Substitutions in a minibinder against 3-dehydroquinate dehydratase

The target was a bacterial 3-dehydroquinate dehydratase, an enzyme that removes water from 3-dehydroquinate. The site spanned two helices, an adjacent strand and nearby loops.

Target sequence: MADIAVIHGPNLNMLGKREPEIYGAMEFDQLNEAIRRMGEQLGHNVQIFQSNHEGAIVDYIQGLSGKSNAIVINPGAFTHTSIAIRDALLAVGIPVIEVHMSNIHKREKFRTKSYICDIALGSIIGFGAQSYLLALAALSGVLGGQKQ

Starting binder, 92 residues: GEKEFQKILLEKIEKAESGDDEAFNELFSFLKENKDRVKKLLQNASDEVADRILSELGAALIQHILRNPLSAEEIMKYIQFLQSFVEARAEQ

The two are predicted to dock like this:
């Protein structure tokens, strides 16, 4: 059993409520339900945090030190701008997988740079909600994924 | 044509999602053998169709992982292979 933190960045709480043509119709609560259920199937404790505030995400990450075994993070727009989140992840030294629901490389050119990708174990991009679920599965392998 | 190819691909994905390891292996062999044609299908498809196919491919892999104790390295190799289809769509 491992403790995994799933972090959603800005605007992910609006999933299903804005631009369903771009972001799909799945609502944020349905996404989190799927994430929790996958964690249970894999034998892990999943906690979920969302914020639109960079500093809150930084503080949350710092609080994971000594408590969480792995991080799945969708930093939203902060993917492309936040050295602060990058440095918080480096400071705690917890294994990280970066995820995105949509293909960020198909969108605006300014969305192609990630400050997270080179410090993460990997990035999973463009599989919708499955991006999160695949990250949880990959982390089970890293953490030894064992449950008794 | 392309509509028939898409139908075959979706049928293989659906079969793989039902939890059969043989069906999963058949799906991935099909994807490897038809890599360029799958990429072209995804490049030419609407956003809705392409996103559905990519999400269903992810779901099929999830079912395989749940049945099989794979290493993180093995899981990431499957993901990277599927990721190549995501990346190909961006190359239009």
């Amino acid at each position: 059993m491992a403790d995994i933190a799933v972090i959603h960045g800005p605007n992910l709480n609006m999933l299903g409520k804005r631009e369903p043509e771009i972001y799909g119709a799945m609502e944020f609560d349905q996404l989190n339900e799927a994430i929790r259920r996958m964690g249970e199937q894999l034998g892990h404790n999943v906690q979920i945090f969302q914020s639109n505030h960079e500093g809150a995400i930084v503080d949350y990450i710092q609080g994971l030190s000594g408590k969480s075994n792995a991080i799945v993070i969708n930093p939203g727009a902060f993917t492309h701008t936040s050295i602060a989140i990058r440095d918080a992840l480096l400071a705690v030294g917890i294994p990280v997988i970066e995820v995105h629901m949509s293909n960020i490389h198909k969108r605006e050119k300014f969305r192609t740079k990630s400050y997270i990708c080179d410090i993460a174990l990997g990035s999973i991009i463009g599989f919708g909600a499955q991006s999160y679920l695949l990250a949880l599965a990959a982390l089970s392998g890293v953490l030894g994924g064992q449950k008794q | 044509g392309e509509k028939e190819f898409q139908k075959i691909l979706l049928e293989k994905i659906e079969k793989a999602e039902s939890g059969d390891d043989e069906a999963f292996n058949e799906l991935f062999s099909f994807l490897k053998e038809n890599k360029d044609r799958v990429k072209k299908l995804l490049q030419n498809a609407s956003d809705e169709v392409a996103d559905r196919i990519l999400s269903e491919l992810g779901a099929a892999l999830i079912q395989h992982i749940l049945r099989n104790p794979l290493s993180a390295e093995e899981i990431m190799k499957y993901i990277q292979f599927l990721q190549s289809f995501v990346e190909a769509r961006a190359e239009q």

All structures and binding effects below were predicted by computation, and none should be taken as an experimental finding.

The binder initially laid helix 3 against the target's Met38, Gln130 and Leu134, and helix 4 across its Ile124, Phe127 and Ala138. Binder Asp47 formed a salt bridge with target Lys106. Each variant was built from the current lead and compared with it.

The first variant changed alanine 72 to asparagine, leucine 82 to phenylalanine and alanine 90 to phenylalanine, and was a predicted setback. In helix 4, binder Asn72 lost target Val142, perhaps being too polar for it, while position 82 stayed on target Phe127. The binder's loop residue 90 traded target His105 for Lys106.

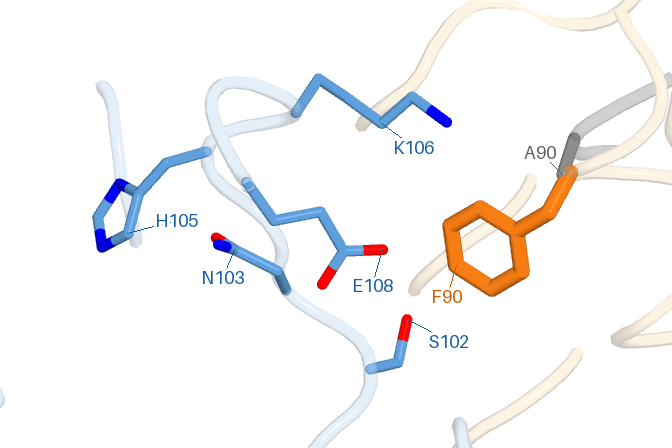
Alanine 90 to phenylalanine near target His105 and Lys106, with the old side chain gray, the new one orange and target residues blue. The close-ups each come from a single predicted structure, whose polar contacts are dashed; the text goes by what most predictions agree on, which may be fewer bonds.

In our computational screen, glycine 58 to threonine, isoleucine 65 to leucine and isoleucine 79 to alanine greatly weakened predicted binding. In helix 3, binder Thr58 pressed against target Phe127, Gln130 and Leu134, where glycine had made little contact. Position 65 loosened from target Ala137, position 79 gave up its hydrophobic packing with target Ile124 and Leu134, and the salt bridge disappeared.

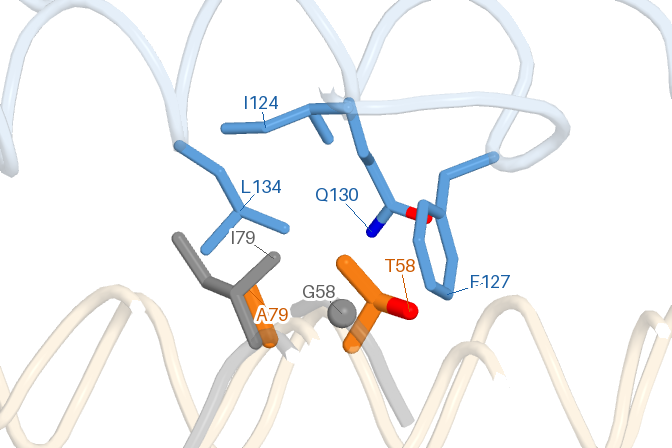
Glycine 58 to threonine and isoleucine 79 to alanine, with target Ile124, Phe127, Gln130 and Leu134.

With aspartate 51 to glutamate, alanine 72 to phenylalanine and arginine 89 to aspartate applied, predicted binding was enhanced. Binder Phe72 reached a hydrophobic patch of target Ile97, Leu121, Ala138 and Val142, where alanine had met only Gly141 and Val142. Replacing binder Arg89 removed a positive charge beside target Lys106, while binder Glu51 only grazed the target. Better burial and less repulsion were both plausible causes, and this variant became the current lead.

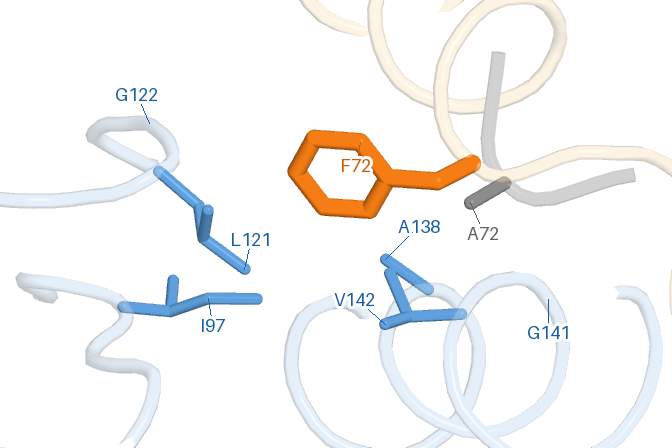
Alanine 72 to phenylalanine, with target Ile97, Leu121, Ala138 and Val142.

For serine 55 to aspartate, isoleucine 62 to methionine and isoleucine 75 to valine, predicted affinity stayed about level, and the lead was kept. Binder Asp55 lost serine's hydrogen bond to the target's Phe127 backbone. Binder Met62 retained target Met38, Leu133 and Leu134 and added Ala137, and position 75 still met target Ala138, so the hydrophobic packing survived.

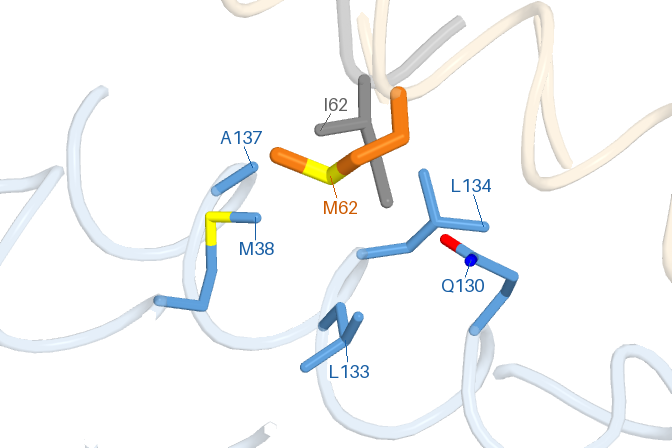
Isoleucine 62 to methionine, with target Met38, Leu133, Leu134 and Ala137.

A quick pass on leucine 54 to isoleucine, serine 55 to threonine and leucine 82 to valine suggested a neutral effect on predicted binding, so none was adopted. The hydroxyl-bearing binder Thr55 preserved the bond to the target's Phe127 backbone. Binder Ile54 and Val82 both stayed against that residue, although Ile54 let go of target Gly126.

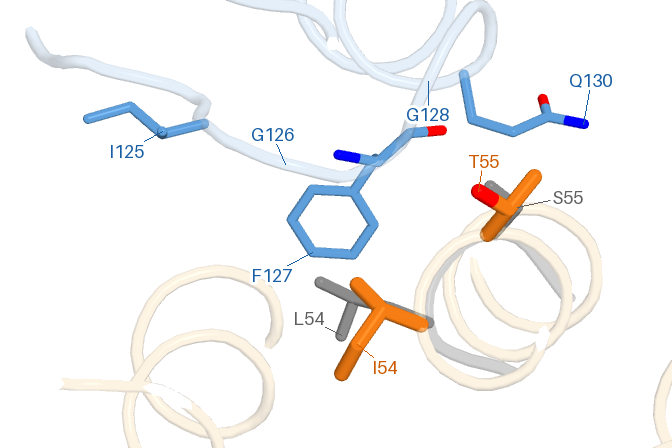
Serine 55 to threonine and leucine 54 to isoleucine, with target Gly126 and Phe127.

The takeaway for glycine 58 to leucine, alanine 59 to leucine and phenylalanine 72 to tyrosine was that modelled binding deteriorated sharply. Binder Tyr72 hydrogen-bonded to the backbone of target Leu121 and Gly122 but lost Ile97. Binder Leu58 filled the space by target Phe127, Gln130 and Leu134, while position 59 eased off Gln130. The salt bridge vanished again, hinting that bulk at 58 kept helix 3 from seating closely.

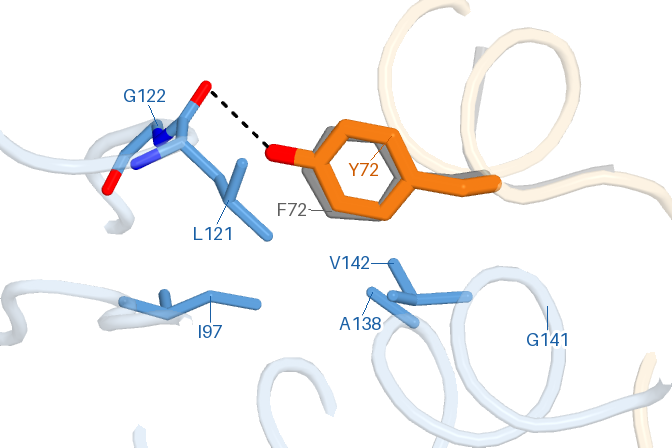
Phenylalanine 72 to tyrosine, with target Ile97, Leu121, Gly122 and Val142.

In summary, leucine 54 to isoleucine, leucine 82 to glycine and glutamine 83 to tyrosine made a large predicted setback. Binder Gly82 had no side chain to offer target Phe127, and binder Tyr83 exchanged glutamine's hydrogen bond to the target's Ile125 backbone for contact with Leu134. The binder shifted position. Since Ile54 had been tolerated earlier, suspicion fell on the helix 4 substitutions.

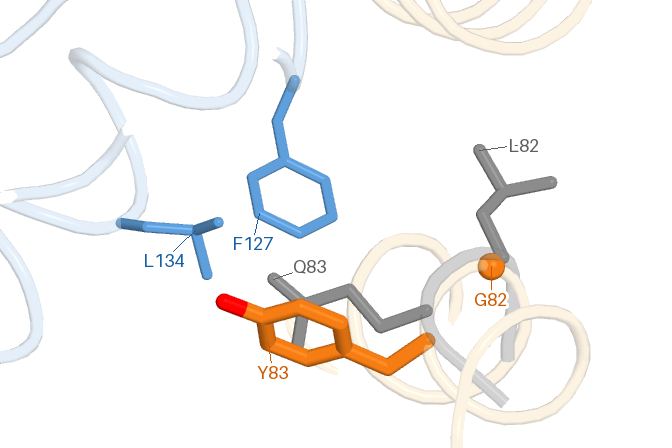
Glutamine 83 to tyrosine and leucine 82 to glycine near target Phe127 and Leu134, with the old binder laid onto the new pose.

Leucine 70 to phenylalanine, leucine 82 to alanine and valine 86 to isoleucine were predicted to leave binding about unchanged, and were not kept. Even the small binder Ala82 reached target Phe127. Binder Ile86 replaced a backbone hydrogen bond to target Asn103 with packing, and the binder's loop position 70 remained peripheral.

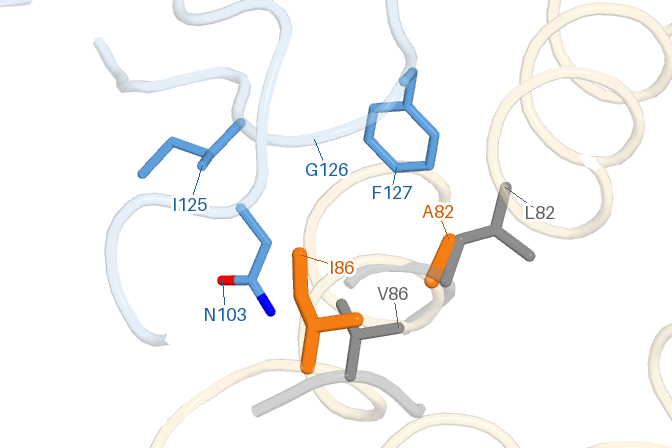
Valine 86 to isoleucine and leucine 82 to alanine, with target Asn103 and Phe127.

With leucine 66 to methionine, leucine 70 to isoleucine and isoleucine 75 to leucine in place, predicted binding was maintained, and the lead stood. The flexible binder Met66 settled against target Gln41 and Leu42, which leucine had only brushed, while position 70 lost its faint contact. Binder Leu75 gained target Ala137 as binder Ile65 lost it, possibly an even trade.

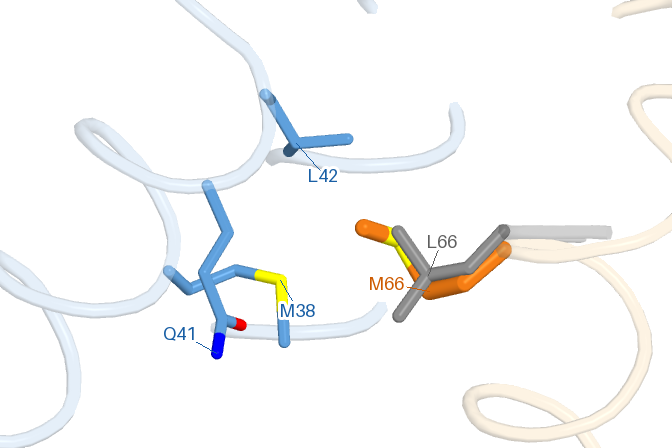
Leucine 66 to methionine, with target Met38, Gln41 and Leu42.

After alanine 59 to phenylalanine, leucine 61 to tyrosine and isoleucine 75 to tyrosine, computed affinity sank far below the current lead. Binder Phe59 stayed on target Gln130, but binder Tyr61 largely lost target Leu134. Binder Tyr75 added a hydrogen bond to the Leu134 backbone, yet packing at binder positions 54, 65 and 79 diminished. The rings may have been too bulky for this close-fitting surface.

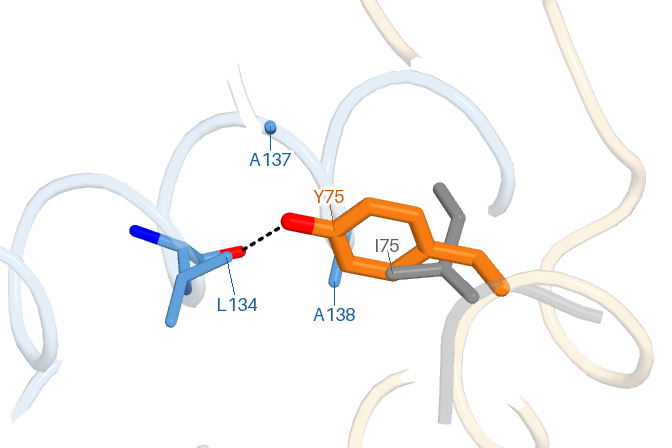
Isoleucine 75 to tyrosine, with target Leu134, Ala137 and Ala138.

On a quick pass, isoleucine 62 to lysine, leucine 66 to phenylalanine and isoleucine 79 to leucine seemed to hurt predicted binding badly. Binder Lys62 lost target Leu134 and brought a charge beside Met38 and Leu133, a likely burial penalty. Binder Phe66 leaned on target Met38 and Gln41, and position 79 kept its partners.

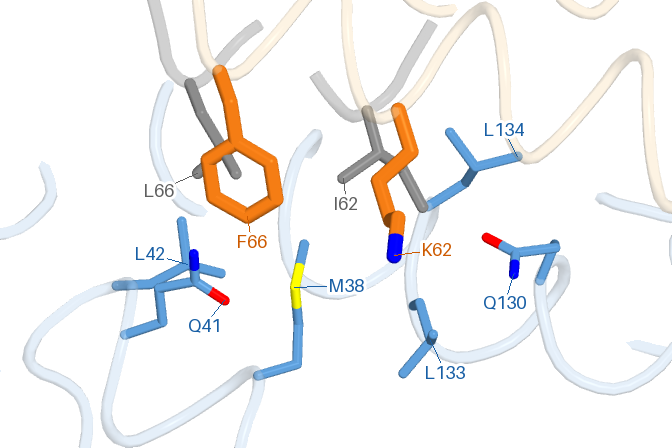
Isoleucine 62 to lysine and leucine 66 to phenylalanine, with target Met38, Gln41, Leu133 and Leu134.

For leucine 54 to aspartate, isoleucine 65 to tryptophan and glutamine 83 to isoleucine, the takeaway was a steep decline in modelled binding. The binder adopted a different pose, with its Trp65 leaving target Ala137 for the helix bearing Arg37 and Met38. The charged binder Asp54 scarcely met target Phe127, and binder Ile83 could not supply glutamine's hydrogen bond.

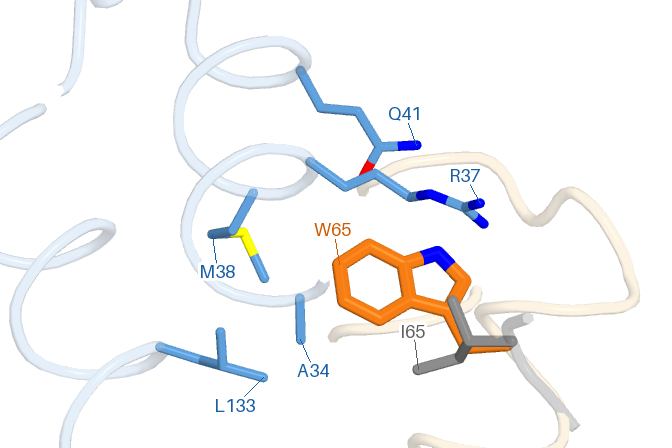
Isoleucine 65 to tryptophan near target Arg37, Met38 and Gln41, with the old binder laid onto the new pose.

The summary for glutamate 51 to arginine, alanine 59 to serine and leucine 82 to glutamate was a major predicted setback. The binder could not be placed reliably, so contacts offered no explanation. A charge where leucine had met target Phe127 was one possible cause.

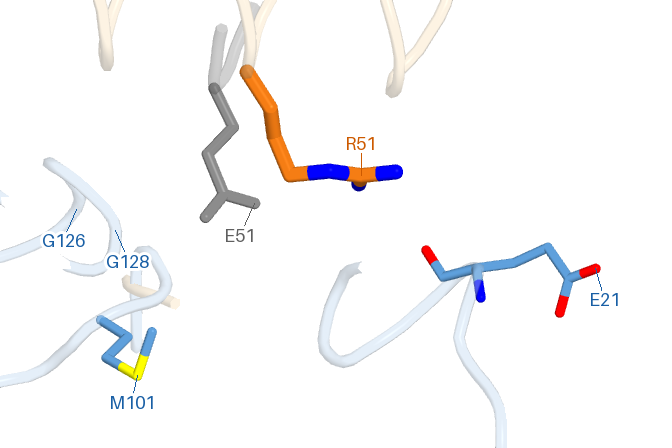
Glutamate 51 to arginine near target Glu21, Met101 and Gly128, with the variant laid onto the earlier design's pose.

Leucine 54 to tyrosine, serine 55 to alanine and glycine 58 to asparagine were predicted to weaken binding substantially. Binder Ala55 and Asn58 hydrogen-bonded to target Gln130, but the binder shifted, and its positions 54, 79 and 82 loosened from target Phe127. The salt bridge broke, as it had in the other variants with a side chain at 58.

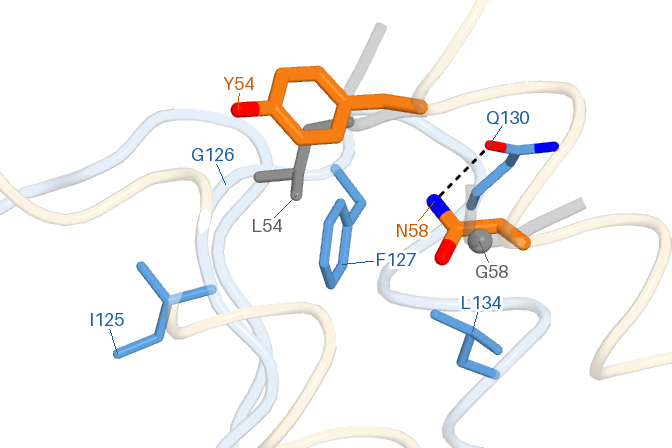
Glycine 58 to asparagine and leucine 54 to tyrosine, with target Gly126, Phe127, Gln130 and Leu134.

With leucine 54 to methionine, leucine 61 to proline and isoleucine 65 to arginine applied, predicted binding was greatly reduced. No dependable pose emerged. Proline may have disrupted helix 3, and arginine put a charge where isoleucine had covered target Ala137.

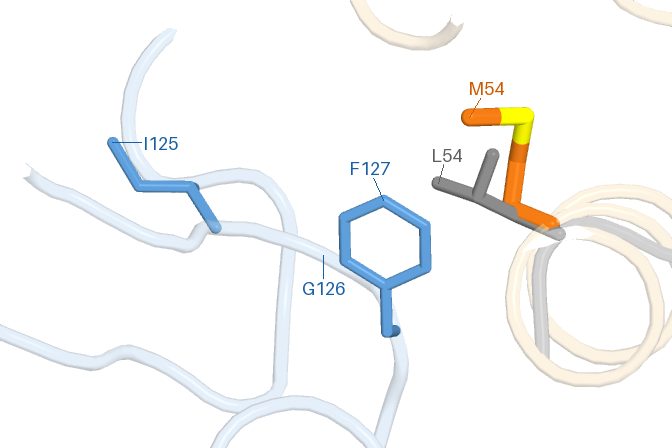
Leucine 54 to methionine near target Gly126 and Phe127, with the variant laid onto the earlier design's pose.

For serine 55 to tyrosine, isoleucine 62 to valine and isoleucine 79 to valine, predicted affinity rose above the current lead. Binder Tyr55 left target Phe127 to lie against Gln130 and hydrogen-bond with it. Binder Val62 kept target Met38 and Leu134, and binder Val79 kept target Ile124 and Phe127, though they shed Leu133 and Leu134 respectively. The smaller side chains may have allowed closer seating, since binder Ile75 gained target Ala137. All three substitutions were carried forward.

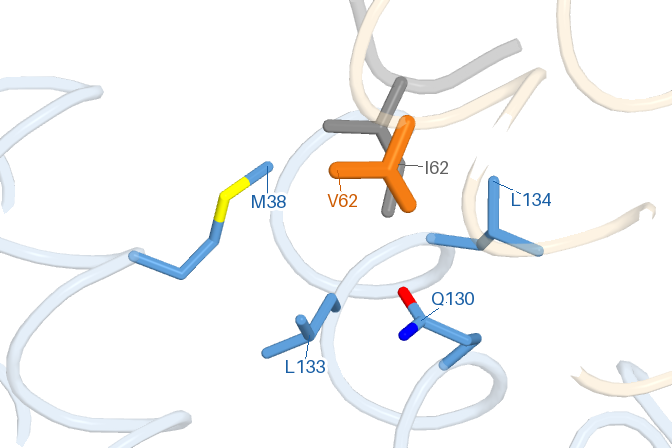
Isoleucine 62 to valine, with target Met38, Leu133 and Leu134.

A quick pass on tyrosine 55 to leucine, leucine 70 to methionine and leucine 82 to tyrosine predicted far weaker binding. The placement was too uncertain to interpret, though leucine could not have reproduced tyrosine's hydrogen bond to target Gln130.

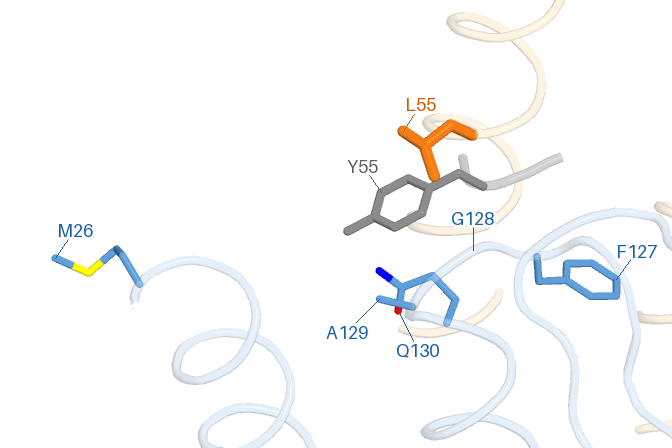
Tyrosine 55 to leucine, with target Phe127, Gly128 and Gln130.

The takeaway for alanine 45 to tyrosine, glutamate 51 to phenylalanine and leucine 82 to tryptophan was a marked deterioration in computed binding. The binder's loop position 45 stayed clear of the target, its Phe51 gained target Ile22, Tyr23, Gly24 and Gly128, and its Trp82 remained on target Phe127. These contacts did not explain the decline, although every variant with a ring at 82 had fared worse.

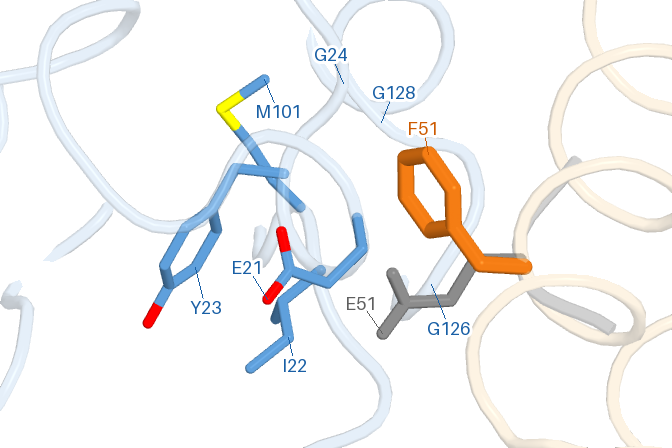
Glutamate 51 to phenylalanine, with target Ile22, Tyr23, Gly24 and Gly128.

The best design overall carried Glu51, Tyr55, Val62, Phe72, Val79 and Asp89. Its predicted binding was far better than at the start, and its interface was modelled with confidence.

Final sequence: GEKEFQKILLEKIEKAESGDDEAFNELFSFLKENKDRVKKLLQNASDEVAERILYELGAALVQHILRNPLSFEEIMKYVQFLQSFVEADAEQ

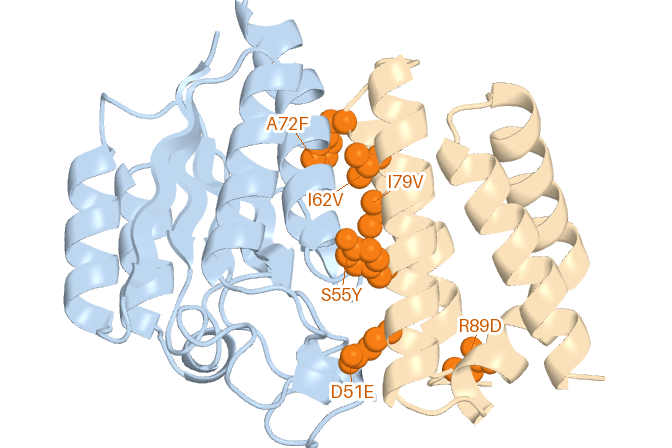
The final complex, with the target pale blue, the binder pale orange and side chains that differ from the start as orange spheres.

Because substitutions always came in groups, individual preferences remained inferences. The predictions favored phenylalanine at binder position 72, against target Ile97, Leu121, Ala138 and Val142. They favored aliphatic side chains at binder positions 61, 62, 65 and 75, along the target's Met38, Leu134, Ala137 and Ala138, and at 54, 79 and 82, around its Phe127. The favored polar links were binder Asp47 to target Lys106, binder Tyr55 to target Gln130, and binder Gln83 to the target's Ile125 backbone, with glycine at 58 and alanine at 59 allowing a close approach.

The predictions argued against any added side chain at binder position 58, rings at 61, 65, 75 or 82, charges on the hydrophobic face, proline within helix 3, and probably a positive charge beside target Lys106.